Side-chain replacements in a minibinder for a flavin reductase like protein

The target is a flavin reductase like domain-containing protein from Pseudomonadota.

Target sequence: MDAPPPRRQAMEGSSMSVTQQSFRAAMSHLAAAVNLITTDGPGGRAGMTASAVCSVTDSPPTLLTCINQSARLNALVKANGVFCVNILAAAHQELSGLFANSKEEMEARFAMGHWGRLVTGAPVLEEAPVCCDCRVTQAVEAGTHTVFLGEVVGLRVTEGEPDGLVYFRRAYHQLVTPRAAPAGK

Starting binder: VEKISGEEYDRRGLELADQYNKGEITGKQFKEKMMELFKYRPKTHWASEKLAIKIREFWEKNGELDDSSV

Co-folded model of the target and the binder:
Amino acid sequence: MDAPPPRRQAMEGSSMSVTQQSFRAAMSHLAAAVNLITTDGPGGRAGMTASAVCSVTDSPPTLLTCINQSARLNALVKANGVFCVNILAAAHQELSGLFANSKEEMEARFAMGHWGRLVTGAPVLEEAPVCCDCRVTQAVEAGTHTVFLGEVVGLRVTEGEPDGLVYFRRAYHQLVTPRAAPAGK
Amino acid sequence: VEKISGEEYDRRGLELADQYNKGEITGKQFKEKMMELFKYRPKTHWASEKLAIKIREFWEKNGELDDSSV
Repeated sequence: MDAPPPRRQAMEGSSMSVTQQSFRAAMSHLAAAVNLITTDGPGGRAGMTASAVCSVTDSPPTLLTCINQSARLNALVKANGVFCVNILAAAHQELSGLFANSKEEMEARFAMGHWGRLVTGAPVLEEAPVCCDCRVTQAVEAGTHTVFLGEVVGLRVTEGEPDGLVYFRRAYHQLVTPRAAPAGK
Repeated sequence: VEKISGEEYDRRGLELADQYNKGEITGKQFKEKMMELFKYRPKTHWASEKLAIKIREFWEKNGELDDSSV
């Protein structure tokens, strides 16, 4: 059974079609902090590098994260009902790469770094600048992703001012304490 | 969408796991059907331990399939 031909990408008039490709390219310019999202419980342990994290409200403290429906992490957060957002520092770039690599087995990922627990049992990266340990309060299916809302029930903030880790235009960047901006800003 | 009870959610999930283990549906179909079922889950209920273990077993057998968005 033949599929209909794809729609022609239009630039006619004052509008254009938004495609997966053009949208991904556009979003690569949205600089974002790099996080590890982790879970554990009866459904098992998982973790994945992610940038789709946003504060929602402080009453009660709530954040969201968007996780691809095809990911093991998505299914396991749904089974466990908990997740931790581990906000990464520049020093964690290698760890970020490890948790982003689908070819790396979950046990190998967690062998790097030092992992503890706070409230929910989700793995907490002890060296991370910030860890937000969450119970899922809502999950919304949106296209290929689930938006998980989580109430922050455990929080750890590491002393010091480590350099941040940012993902921008498909590359890692270090956000250093201000001394000079990169050329061209 | 109208929610089902937590008990019914677990029952349907375990039925899907059984269908997968018997070869009646593919792993891809299992993932898709579980995702659809999740939409009906009551907010106060997560997977029972029995269902969570079946989900764990599925993913341990089928491996990590996702690309990072970073």

All structures and binding outcomes here are computed predictions, not measurements.

The first design makes the replacement W46I in a binder loop, and it scores far below the start. W46 rests against target K78, G81 and V136, whereas the variant cannot be placed with confidence. Isoleucine probably cannot cover the surface that the broad tryptophan ring does.

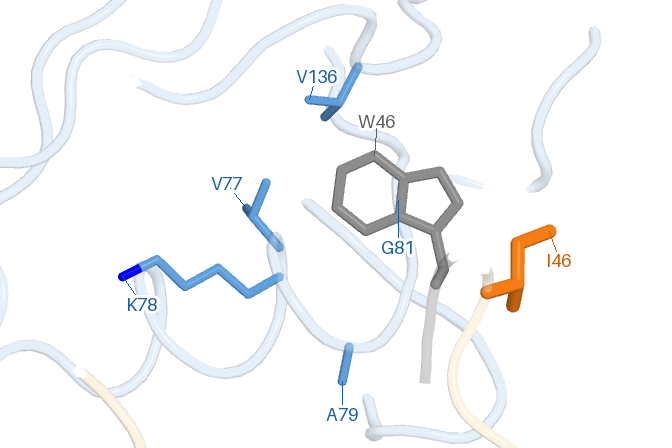
W46I overlaid on the starting pose, with the old side chain gray, the new one orange and target residues, including K78, G81 and V136, blue. Each close-up shows one of several predicted models, with close polar atoms joined by dashes; the description keeps to bonds found in a majority of the models.

Pairing W46V with E64D is predicted to weaken binding. Binder E64 only grazes the target around R72 and R109, and the variant has no reliable pose. Losing the tryptophan ring is again a plausible cause, though the two replacements cannot be separated.

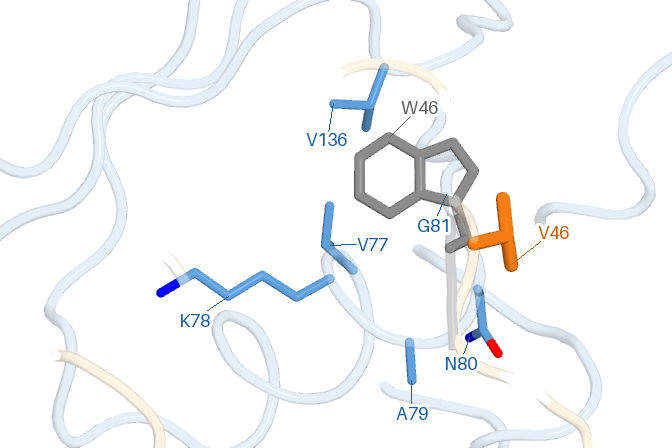
W46V beside target K78, G81 and V136.

A52R, in the binder's third helix, ranks far lower than the start. The small alanine sits against target P42, where a long, charged arginine may have no room, although no dependable pose shows this.

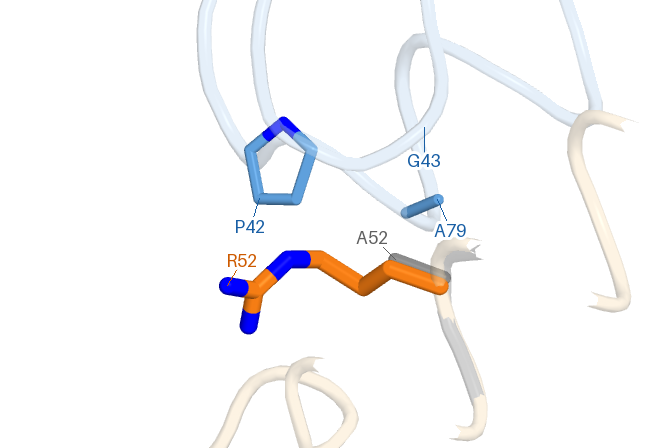
A52R on the starting pose, near target P42, G43 and A79.

M35I, in the second helix, is predicted to improve binding, and this design becomes the current lead. Both side chains lie against target Q69, so the contacts do not explain the gain. The less flexible isoleucine may cost less to hold in place.

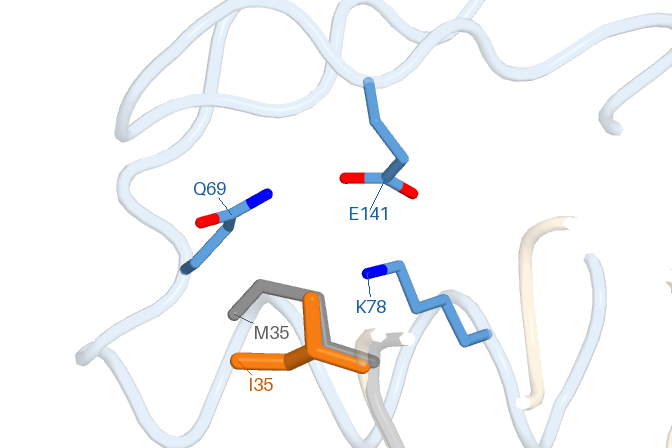
M35I with target Q69, K78 and E141.

Adding D66Q gives a design that scores below the current lead. Neither residue keeps a steady contact with the target from this loop position, so it is unclear why removing the charge matters.

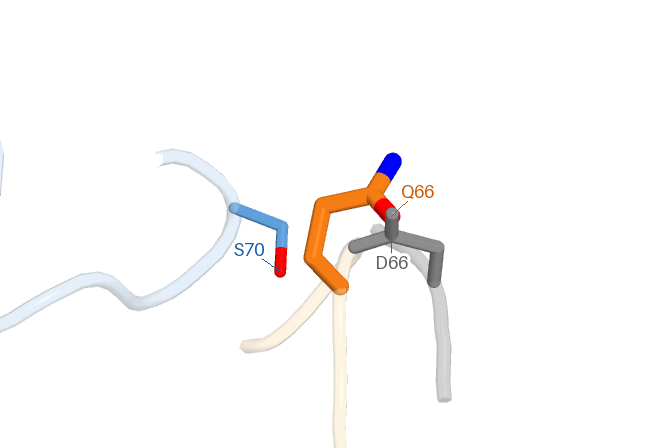
D66Q near target S70.

W46I together with R56K is predicted to be strongly deleterious. In the current lead, binder R56 hydrogen-bonds to the backbone of target P42 and lies along G43 and G44. The variant has no trustworthy pose, and since W46I alone is already very costly, the design says little about lysine.

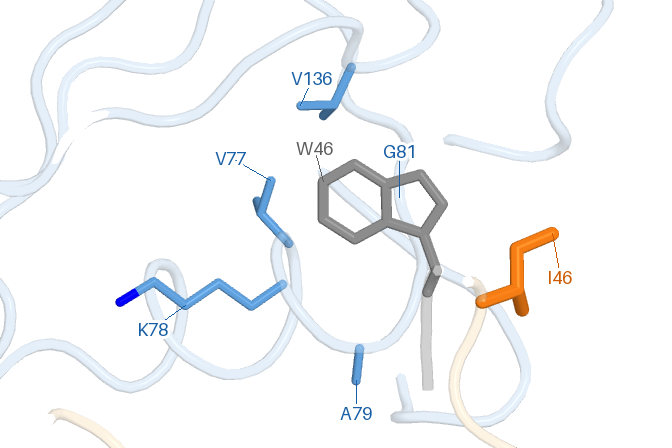
W46I on the earlier pose, with target K78, G81 and V136.

The design carrying E60K and V70I ranks far lower. Binder E60 only brushes target R72, and the binder's terminal V70 has no lasting contact. Reversing a charge near an arginine could cause repulsion, but the variant's placement is uncertain and neither replacement is isolated.

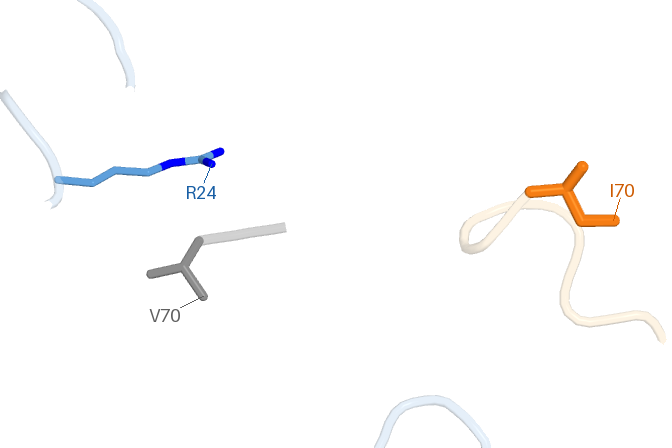
V70I on the earlier pose, near target R24.

R56V with E60L is predicted to impair binding greatly, and yields no reliable pose. A valine side chain cannot donate the hydrogen bond that R56 gives target P42, and leucine removes a negative charge near target R72. Either loss could contribute.

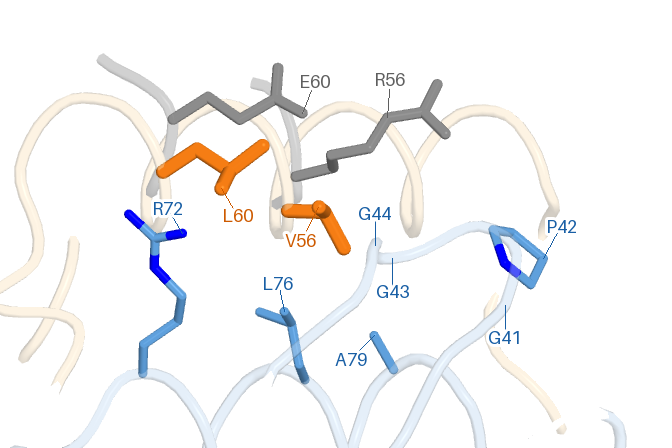
R56V and E60L on the earlier pose, with target P42, G43, G44 and R72.

Combining I55L and V70Y scores far below the current lead. Binder I55 sits against target A79, while binder V70 has no steady partner. Leucine's different branching might spoil the fit of the helix, but the variant cannot be positioned reliably, and the tyrosine may share the blame.

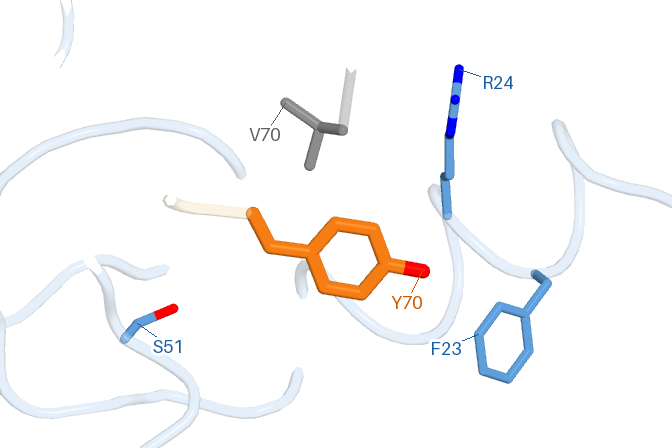
V70Y on the earlier pose, near target F23, R24 and S51.

I35A with I55L is predicted to weaken binding sharply, leaving the pose uncertain. Alanine trims the side chain that meets target Q69, and leucine reshapes the one that meets target A79. Two poor designs now share I55L, which casts suspicion on it without isolating it.

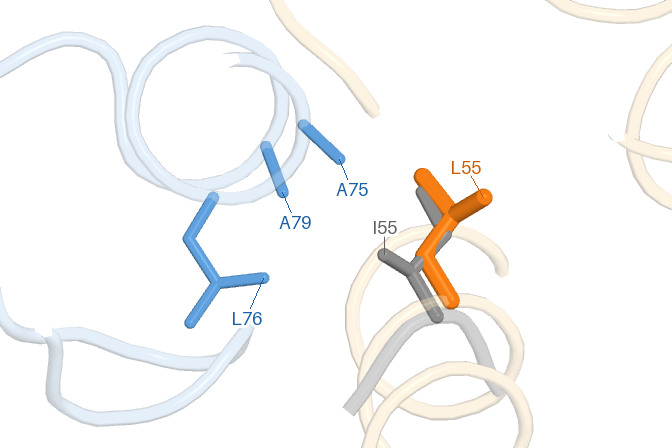
I55L beside target A75, L76 and A79.

G63P, in the loop after the third helix, ranks far higher and joins M35I in the current lead. Like glycine, the proline only skims target R72, and the new contacts appear elsewhere. Binder D66 hydrogen-bonds to the backbone of target R72, binder F38 reaches target E141, and binder W46 reaches target A139. Proline restricts a backbone that glycine leaves free, so it may hold the loop in a shape that suits the target.

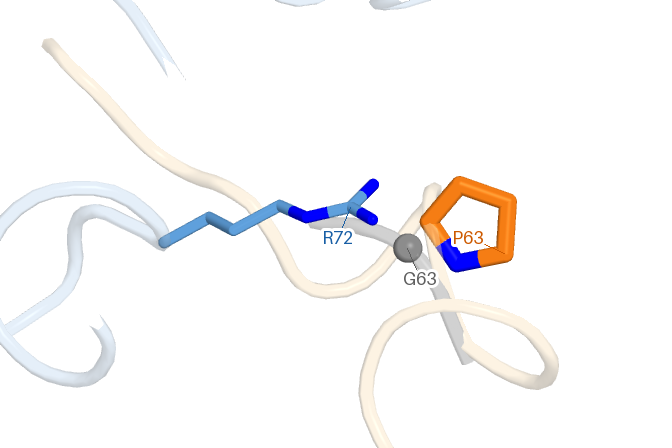
G63P next to target R72.

S68Y is predicted to be neutral and is not kept. The tyrosine retains the serine's contact with target M48 and adds target N68 and A71, but the backbone of binder D67 loses a hydrogen bond to target S70. The gain and loss may cancel.

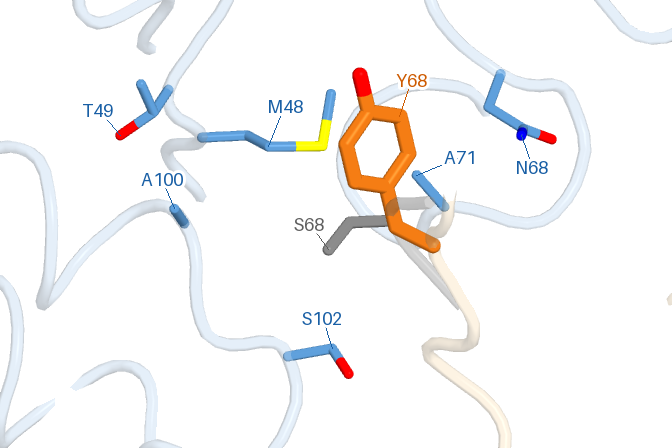
S68Y among target M48, N68 and A71.

With I55R and V70I, the design scores far below the current lead. Arginine still meets target A79, and binder residue 70 still just brushes target R24, N68 and H145. Binder A52 gains contact with target A79, while binder W46 loses target G81. These small shifts hardly explain so large a drop, though placing a charge against a nonpolar patch may be costly.

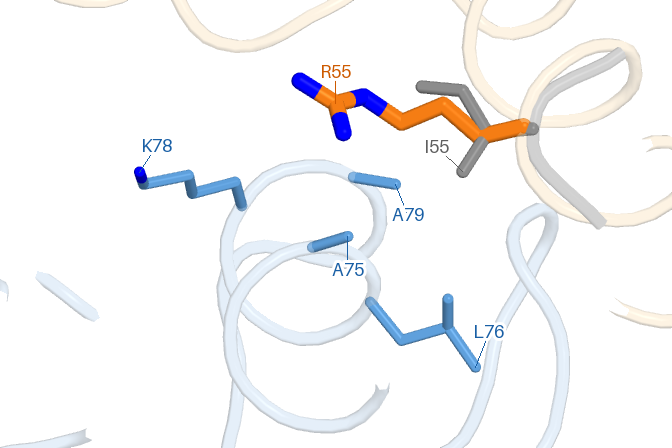
I55R with target A75, L76, K78 and A79.

L65P is predicted to be highly deleterious. Leucine makes only glancing contact with target S70, and with proline the binder's pose shifts. Binder W59 and E64 gain hydrogen bonds to target R72, but binder K31 loses its hydrogen bond and packing with target S70, and binder F38 leaves target E141. Proline here may impose a less suitable loop shape than it does at position 63.

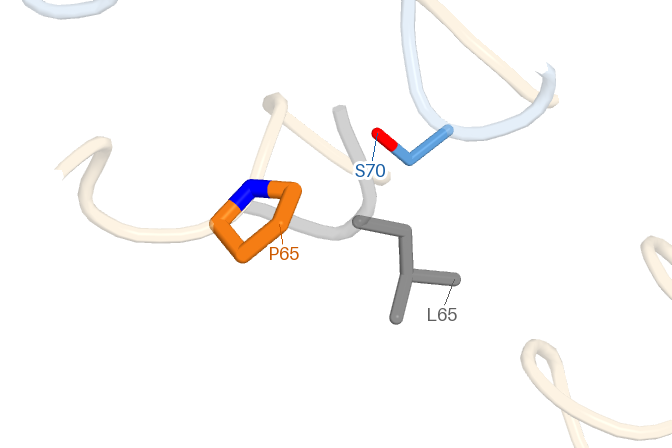
L65P near target S70, with the earlier binder overlaid on the new pose.

D67T ranks about level with the current lead, which stays unchanged. Binder D67 uses its backbone to hydrogen-bond with target S70 and A71. Threonine keeps the backbone bonds to S70 and adds one from its side chain, while giving up the A71 bond and the packing against S70. A contact made mainly through backbone plausibly tolerates a new side chain.

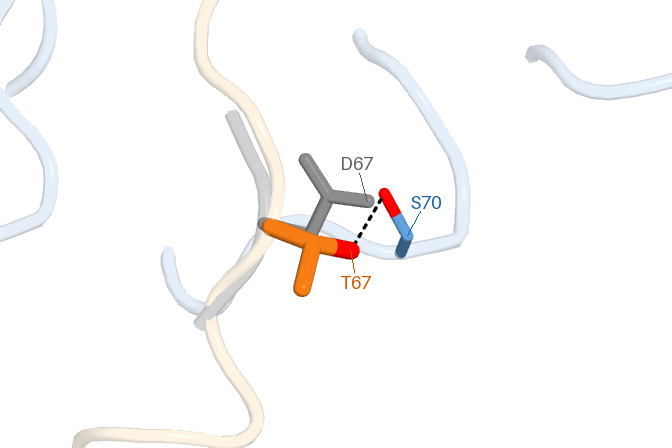
D67T beside target S70.

A47V plus D66F is predicted to impair binding severely, with no dependable pose. In the current lead, binder A47 touches target A79, while binder D66 lies against target R72, bonds to its backbone and forms a salt bridge with target R109. Phenylalanine's side chain can make neither polar interaction, and valine may crowd its site, so either could be responsible.

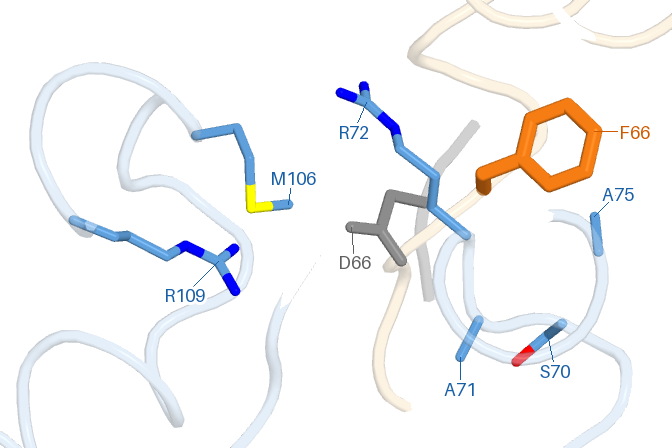
D66F with target R72, M106 and R109.

F38D with K43N is predicted to strengthen binding, and both are carried forward. Aspartate gives up the phenylalanine's contact with target A139 but forms a salt bridge with target K78, despite lying near the like charge of target E141. Where binder K43 only grazes target T137, asparagine settles against target A139 and V140 and makes a backbone-to-backbone hydrogen bond with A139. Binder R41 gains a bond to the backbone of target A139 and a salt bridge with target E141. It also approaches the positive target K78, which binder W46 no longer touches. This polar network along the target's strand probably outweighs the repulsions, though neither replacement can be credited alone.

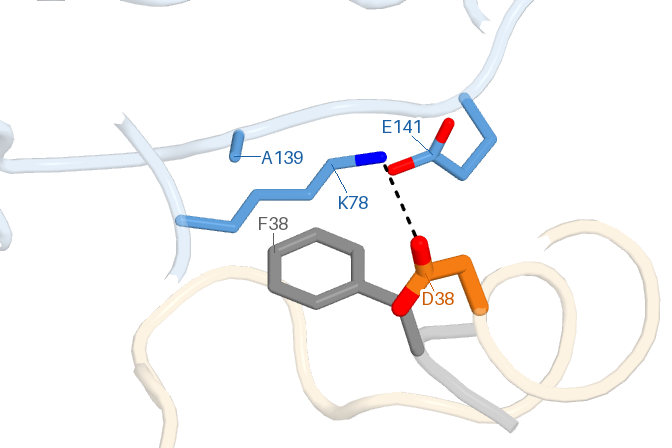
F38D among target K78, A139 and E141.

The best design overall carries M35I, F38D, K43N and G63P. It ranks far higher than the start, and its interface is modelled with confidence.

Final binder: VEKISGEEYDRRGLELADQYNKGEITGKQFKEKMIELDKYRPNTHWASEKLAIKIREFWEKNPELDDSSV

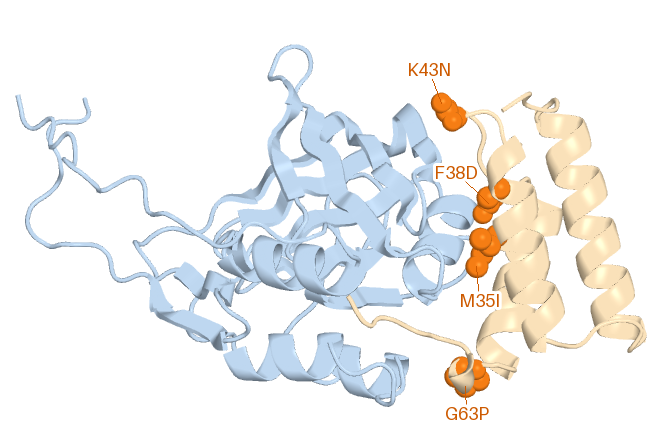
The whole final complex, with the target pale blue, the binder pale orange and side chains that differ from the start as orange spheres.

Against this target, the predictions favor a large aromatic side chain at binder position 46, where tryptophan covers target G81 and the strand from V136 to A139. Nearby, they favor binder D38, R41 and N43 as a group, pairing charges with target K78 and E141 and hydrogen-bonding to the strand's backbone. Isoleucine is preferred to methionine at binder position 35, against target Q69.

On the binder's third helix, the favored arrangement has a small A52 against target P42, a nonpolar I55 on target A79 and R56 along target G43 and G44, although the evidence for the last two comes from paired replacements. Binder W59, never varied, covers target R72, A75 and L76. In the following loop, the predictions favor proline at 63 and aspartate at 66, the latter facing target R72 and R109, while binder positions 67 and 68 tolerate the replacements tried.

The predictions argue against smaller branched side chains at binder position 46, a bulky charged one at 52, proline at 65 and removal of the acid at 66. Less directly, they also argue against replacing binder E60.